The target is a DUF1844 domain-containing protein from an unclassified member of Candidatus Omnitrophota, possibly a single domain of it.

Target sequence: MEENIKKKVDEDWKRQVEKEKKEAQERNEKYHTPTFSIFLSSLSMQAMIALGRLENPITKKIEKNLEQARFLIDTLAILKEKTKGNLTKEEEALLDDALFNLRLMYVEEKNK

The binder is a nanobody, numbered sequentially along its chain.

Starting sequence: EVQLVESGGGLVQAGGSLRLSCVASGITSSYRVMAWYRQPPGNERDWVATINFELIMYADSVKGRFTVSRDNAKNTLYLQMNSLEPEDTATYYCWDVWRDIWGQGTLVTVSS

The predicted pose of the binder on its target:
């Protein structure tokens, strides 16, 4: 019973996405597909904002929150572990570089 | 040693266009987070745009008029500035966000 519901949801989702791709194509519009690199880049940007390195783009202010920054960095570390063996070389390098630099920034900001 | 050198600034009439370049030299990585900032005469540096791999964000004041691009083979970051206005007059800087390295700046003057 639970397996039949999950299969139905998955099939409905696939049908809906294909419908949206077709509708965008008929309107001569691009269907926007996220990538893992975009996801990682978004998290690293949020961490840099929380570290006070970048302004919050909505408020235009430096809004430092080191607890949130640590949480985001730890989230990236969890992603590295859970994705081990399943990343492209570019994705792996992106994640490794982000973790190294964000951890360095965190320690620098914490020791002020 | 890593250095950033901006170029392409100059005098341009309102409504005109300029393309700024930021060339990175020394030990560089294709996975760097880069930003454009500008400093109007007598004012603090204002954020213009940030590029993190595929994710690009713009300040509201330049959205739709300015475009950031990157040529990794040349280690060059570009800022294409269209529909320039006198309030765009500033010294434009590129910034390696992770290394905290700034270029020397290139002056853009927009006359009416």
């Amino acid at each position: 019973m639970e397996e039949n519901i999950k299969k139905k949801v998955d099939e409905d989702w696939k049908r809906q996405v294909e419908k949206e791709k077709k509708e965008a194509q008929e309107r001569n519009e691009k269907y926007h597909t996220p990538t893992f690199s975009i996801f990682l880049s978004s998290l690293s940007m949020q961490a840099m904002i929380a570290l006070g390195r970048l302004e919050n783009p909505i408020t235009k202010k430096i809004e430092k929150n080191l607890e949130q920054a640590r949480f985001l960095i730890d989230t990236l570390a969890i992603l590295k572990e859970k994705t081990k063996g399943n990343l492209t070389k570019e994705e792996e390098a992106l994640l490794d570089d982000a973790l190294f630099n964000l951890r360095l920034m965190y320690v620098e900001e914490k020791n002020k | 040693e890593v250095q950033l050198v901006e170029s392409g600034g100059g005098l341009v009439q309102a409504g005109g266009s300029l393309r700024l370049s930021c060339v990175a030299s020394g030990i560089t990585s294709s996975y760097r987070v880069m930003a454009w900032y500008r400093q109007p005469p007598g004012n603090e540096r204002d954020w213009v745009a940030t590029i993190n791999f595929e994710l690009i964000m713009y300040a509201d004041s330049v959205k739709g008029r300015f475009t950031v691009s990157r040529d990794n083979a040349k280690n060059t970051l570009y800022l294409q500035m269209n529909s320039l206005e006198p309030e765009d007059t500033a010294t434009y800087y590129c910034w390696d966000v992770w290394r905290d390295i700034w270029g020397q700046g290139t002056l853009v003057t927009v006359s009416s």

The site is mostly helical. One stretch of the target presents S41, S44, M45 and M48, another D97, N101, M105 and E108, and a loop adds R53 and L54. All structures and effects on binding described here are computed, and none has been tested experimentally. Each mutant is compared with the reference, the best design so far, initially the starting nanobody.

## Mutant 1

Y31→G/T50→E/E54→A is predicted to bind far worse. In the reference, CDR1's Y31 rests on target E90 and A93, while in CDR2, T50 grazes target M45 and E54 hydrogen-bonds to target T35. The mutant has no reliable pose, so lost packing and a charge beside methionine are only possible causes.

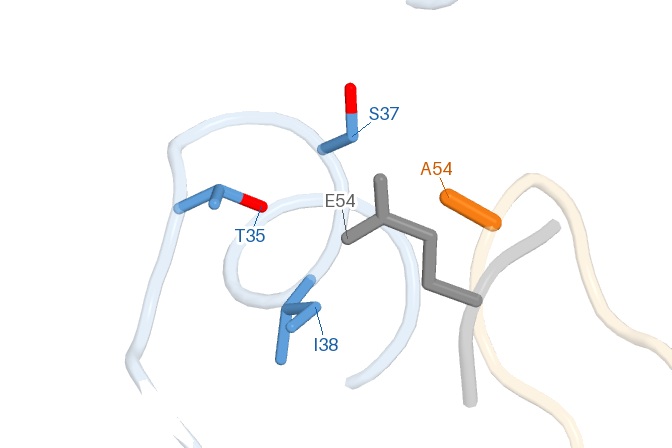
E54→A near target T35, S37 and I38, with the old side chain gray, the new one orange and target residues blue. Dashes in these pictures mark polar contacts in a single prediction; a bond that most other predictions lack is treated as absent in the text.

## Mutant 2

V33→I/E54→H is expected to reduce affinity sharply. The binder's V33, in CDR1, lies against target M48, and its E54 meets target T35 and I38. Both changes add bulk, but without a dependable model of the complex, neither can be singled out.

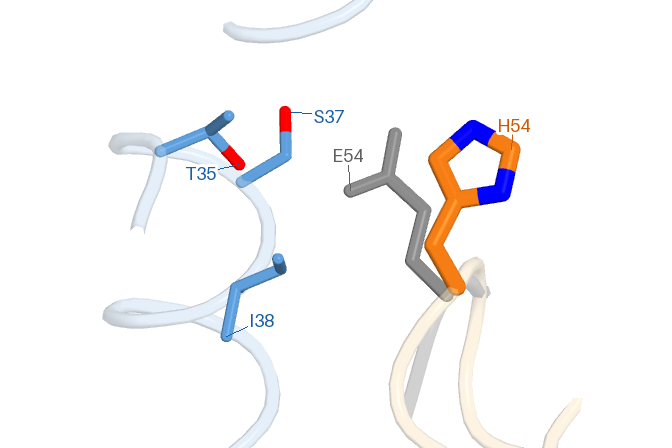
E54→H beside target T35, S37 and I38.

## Mutant 3

With N52→Y/E54→W/M57→V, all in CDR2, predicted binding is much weaker. The binder's N52 hydrogen-bonds to target S41 and S44 and, like M57, touches target M45. A tyrosine may not fit that small polar niche, although the mutant cannot be placed with confidence.

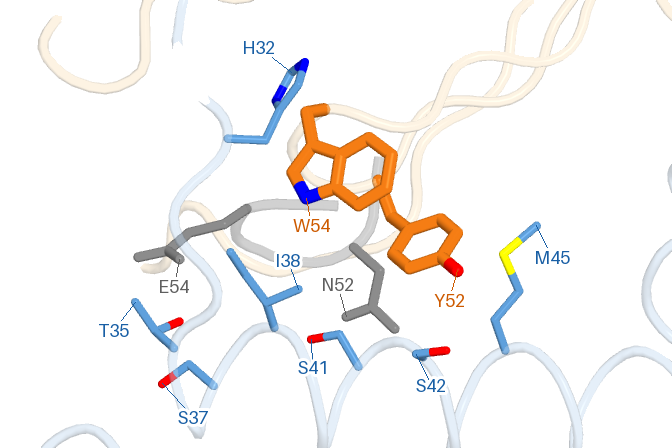
N52→Y and E54→W with target T35, I38, S41 and M45.

## Mutant 4

Y31→H/N52→P/V97→T is predicted to be severely damaging, and no clear pose emerges. Proline lacks both the side-chain amide and the backbone NH of the binder's N52. In CDR3, threonine puts a hydroxyl where V97 packs against target R53 and L54. Either might contribute, as might the smaller ring at binder position 31.

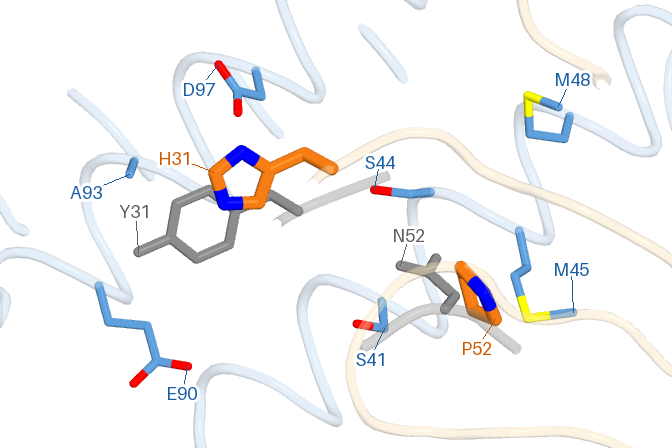
N52→P and Y31→H with target S41, S44, E90 and A93.

## Mutant 5

Predicted binding is far weaker for F53→L/V97→D. The binder's F53, in CDR2, contacts target L94, and V97 lies on the target's R53–L54 loop. The mutant's placement is uncertain, but burying a carboxylate in place of valine could be costly, even near an arginine.

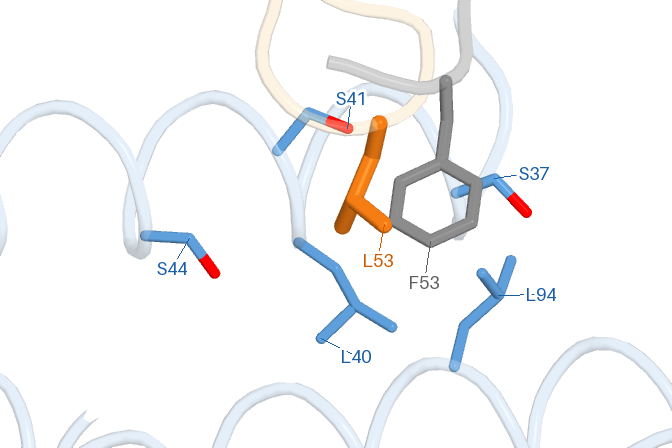
F53→L near target L40, S41 and L94.

## Mutant 6

T50→I/W98→K is predicted to bind worse. In CDR3, W98 spreads across target M48, D97, A98, N101 and M105. Lysine gives up that broad surface, while isoleucine adds bulk near target M45. No trustworthy pose shows which matters.

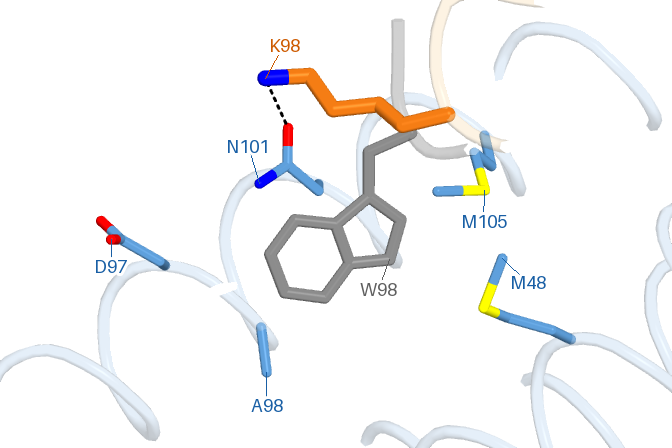
W98→K with target M48, D97, N101 and M105.

## Mutant 7

F53→I/D100→S is expected to lower affinity greatly. The binder's F53 packs against target L94, whereas D100, in CDR3, only brushes target R53. The mutant's pose is unresolved, and these modest contacts do not explain so large an effect.

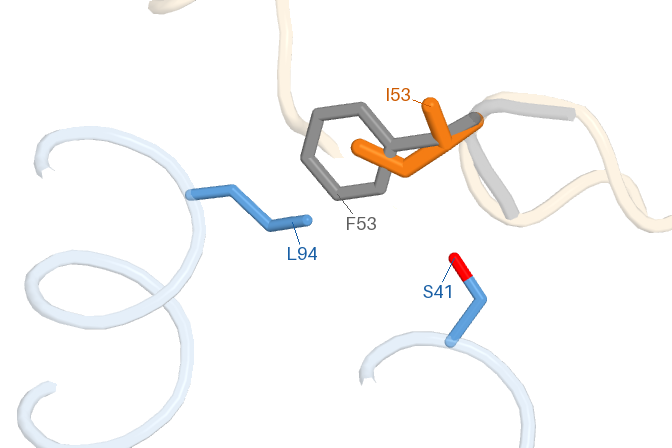
F53→I beside target S41 and L94.

## Mutant 8

Y31→F/F53→R/L55→S is predicted to be highly damaging. Binder position 31 loses only a hydroxyl, but a charge replaces the ring on target L94, and serine replaces the CDR2 leucine covering target S41, S42 and M45. Lost nonpolar packing is a plausible cause, though no convincing pose supports it.

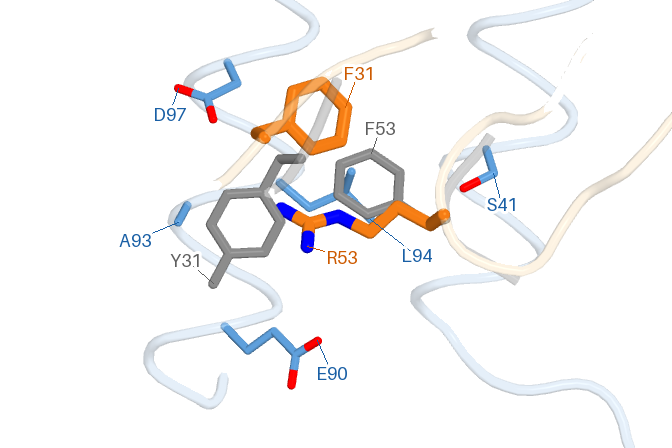
F53→R and Y31→F with target E90, A93 and L94.

## Mutant 9

W98→Y is expected to enhance affinity and becomes the reference. Tyrosine keeps the packing on target M48, N101 and M105, gives up that on D97 and A98, and gains a backbone hydrogen bond to target R53. The binder's M57 loses contact with target M45. The smaller ring may let CDR3 settle more closely against the target loop.

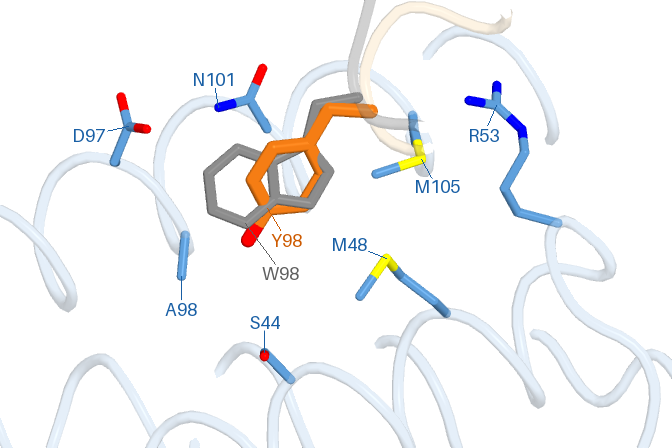
W98→Y among target M48, R53, N101 and M105.

## Mutant 10

Predicted binding is stronger with S30→R/Y31→F/D100→A, and all three are carried forward. In CDR1, R30 forms a salt bridge with target E90, where serine had no steady contact, and F31 shifts from target E90 toward D97, keeping A93 and L94. The binder's A100 packs on target R53, and W95 hydrogen-bonds to that residue's backbone.

These gains apparently outweigh the move of binder E54 from target T35 and I38 to the like-charged E90, but the credit cannot be divided.

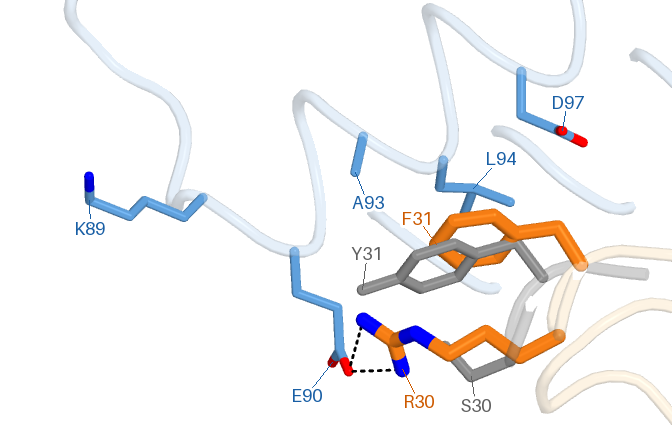
Y31→F and S30→R with target E90, A93, L94 and D97.

## Mutant 11

M57→W/V97→E is predicted to bind much worse, with no credible pose. The binder's V97 now packs on target M48 as well as R53 and L54, a largely nonpolar setting that probably suits glutamate poorly. Tryptophan could also crowd target M45.

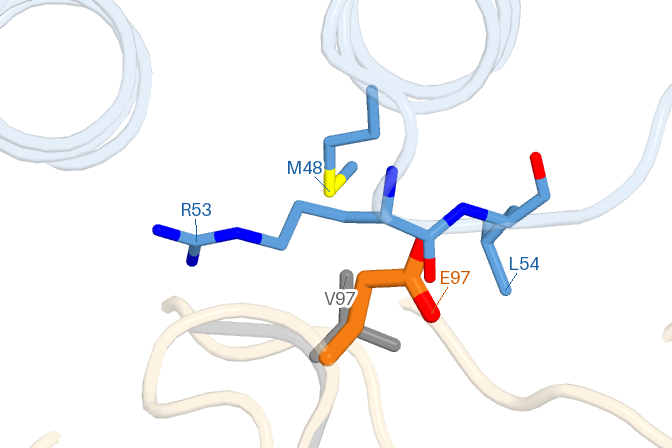
V97→E, laid onto the reference pose, with target M48, R53 and L54.

## Mutant 12

S29→G/V33→I/N52→S is expected to reduce affinity substantially. In CDR1, glycine loses the hydrogen bond from S29 to target D97, while I33 still touches target M48. The binder's S52 keeps a backbone hydrogen bond to target S41, but not asparagine's further bonds to S41 and S44. This thinner polar network, along with reduced packing by binder F31, may explain the loss.

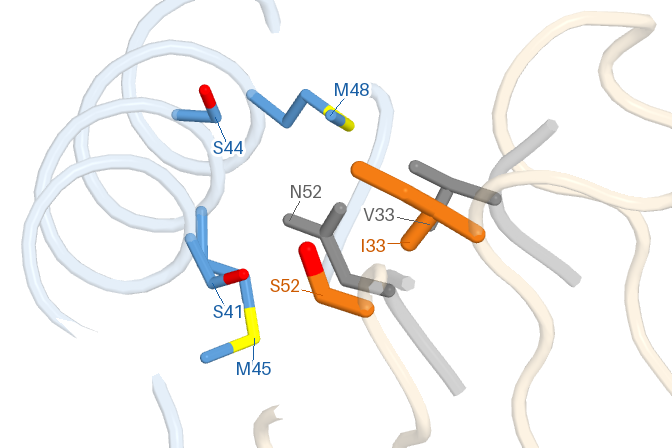
N52→S and V33→I with target S41, S44, M45 and M48.

## Mutant 13

For T50→V/E54→T/Y98→N, predicted binding is weaker. The binder's V50 adds contact with target L54, and T54 trades the repulsion from target E90 for hydrogen bonds to S37 and S41. However, binder N98 loses tyrosine's packing on target M48 and N101 and its hydrogen bond to D97. That loss, together with rearranged CDR1 contacts, may outweigh the gains.

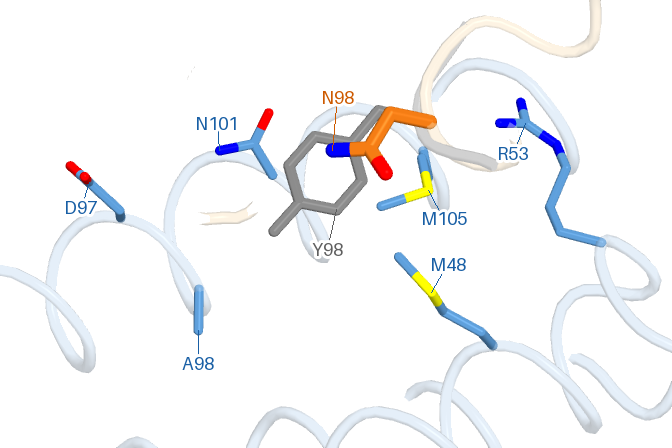
Y98→N with target M48, D97, N101 and M105.

## Mutant 14

T50→A/F53→Y/Y98→H is predicted to be tolerated, leaving the reference in place. The binder's A50 scarcely reaches target M45. Its H98 retains target R53 and N101 but lets go of M48, D97 and M105. A new hydrogen bond from binder Y53 to target E90, and relief of binder E54's repulsion there, may compensate.

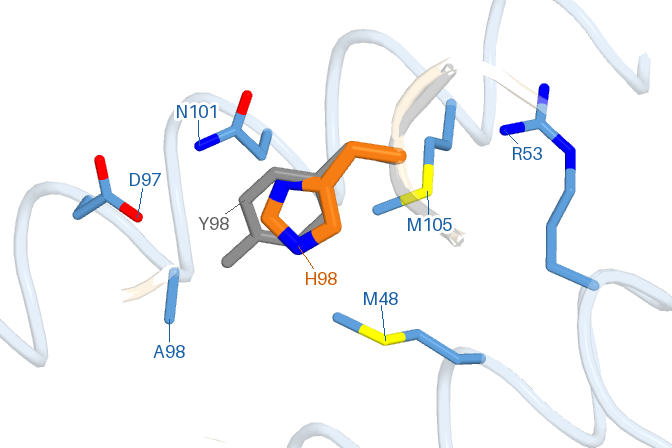
Y98→H with target M48, R53, N101 and M105.

## Mutant 15

M57→I leaves predicted binding about the same and is not kept. Isoleucine packs on target M45 as methionine does, suggesting that either medium-sized hydrophobic side chain serves here.

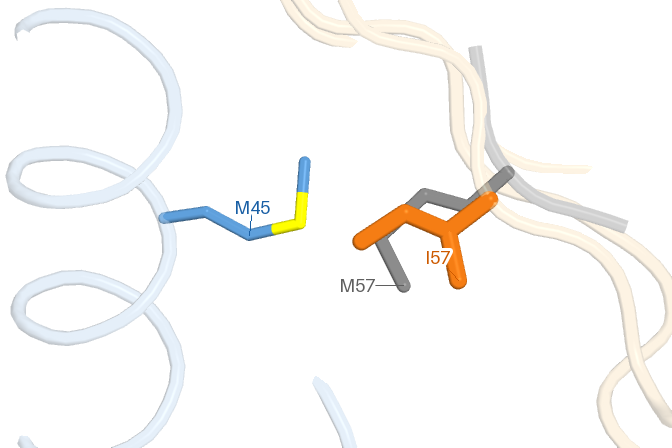
M57→I against target M45.

## Mutant 16

R30→N is predicted to be neutral, so the reference stands. The salt bridge to target E90 disappears, but binder F31 now touches E90 and binder E54 no longer sits close to it. The bridge seems dispensable, perhaps because these adjustments offset its loss.

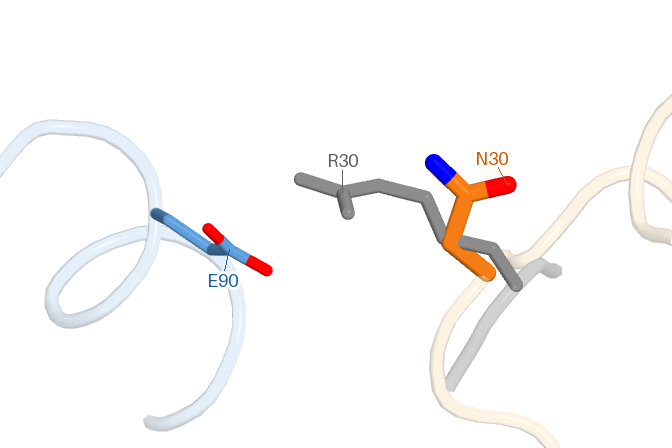
R30→N near target E90.

## Mutant 17

R30→V/V97→A/Y98→L is predicted to be damaging. The binder's V30 exchanges the salt bridge for contact with target D97. Its A97 still holds the target loop but no longer reaches M48, and L98 preserves tyrosine's packing without the hydrogen bond to target D97. Since the bridge alone appears dispensable, the CDR3 changes are the likelier cause.

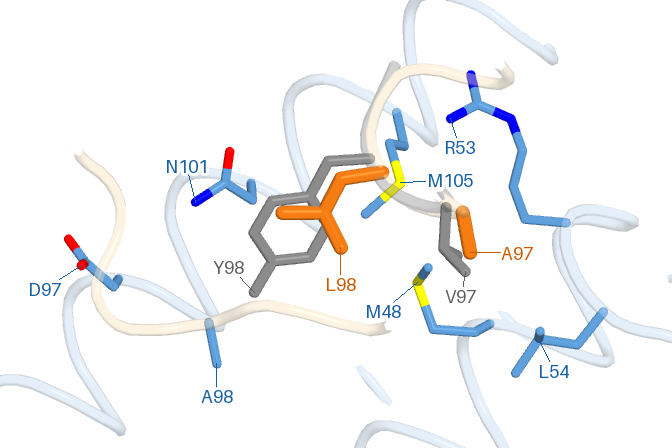
Y98→L and V97→A with target M48, R53, L54 and D97.

## Mutant 18

F53→G/Y98→R is predicted to be advantageous and becomes the reference. Glycine gives up packing on target S37, E90 and L94. The binder's R98 keeps the backbone hydrogen bond to target R53, despite their like charges, lies along N101, L104 and M105, hydrogen-bonds to N101 and forms a salt bridge with E108.

Binder F31 moves onto target M48, A98 and N101, and binder R30 leaves target E90. Arginine's reach is a plausible source of the gain, but glycine may also permit the rearrangement.

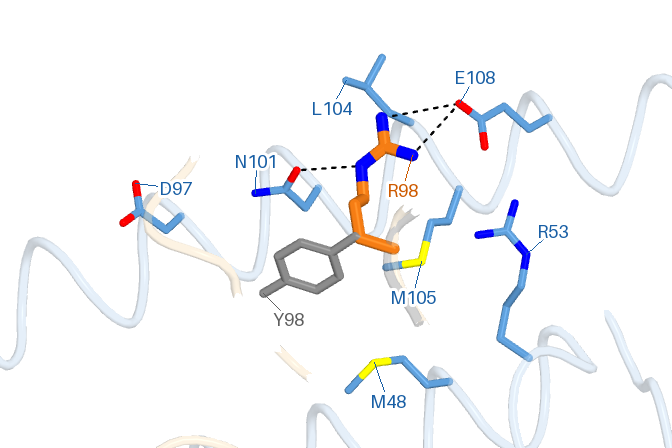
Y98→R with target R53, N101, L104, M105 and E108.

## What the target favors

The best design is mutant 18, which carries S30→R/Y31→F/F53→G/W98→R/D100→A relative to the start. It is predicted to bind far better than the starting nanobody, with moderate confidence in the modeled interface.

Final sequence: EVQLVESGGGLVQAGGSLRLSCVASGITSRFRVMAWYRQPPGNERDWVATINGELIMYADSVKGRFTVSRDNAKNTLYLQMNSLEPEDTATYYCWDVRRAIWGQGTLVTVSS

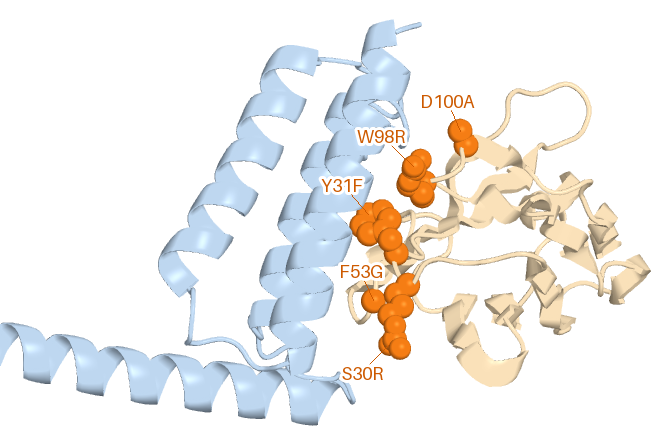
The final complex, with the target pale blue, the binder pale orange and side chains that differ from the start as orange spheres.

The predictions favor nonpolar cover for the target's methionines: binder F31, V33 and V97 on M48, and binder L55 and M57 (or isoleucine) on M45, with T50 alongside. Binder N52 supplies a compact hydrogen-bonding group at target S41. CDR3 holds target R53 through hydrogen bonds from W95 and the backbones of residues 97 and 98, with a small A100 packed beside it.

At binder position 98, the models prefer tyrosine to tryptophan, and the best design pairs G53 with an arginine there that reaches target E108. Lysine, asparagine and leucine at 98 appear only in mutants predicted to bind worse. Contacts with target E90 and L94 seem optional.

The predictions argue against replacing binder N52, enlarging V33, or making V97 polar, acidic or smaller. Each of these was tried only alongside other changes, so the cautions remain inferences.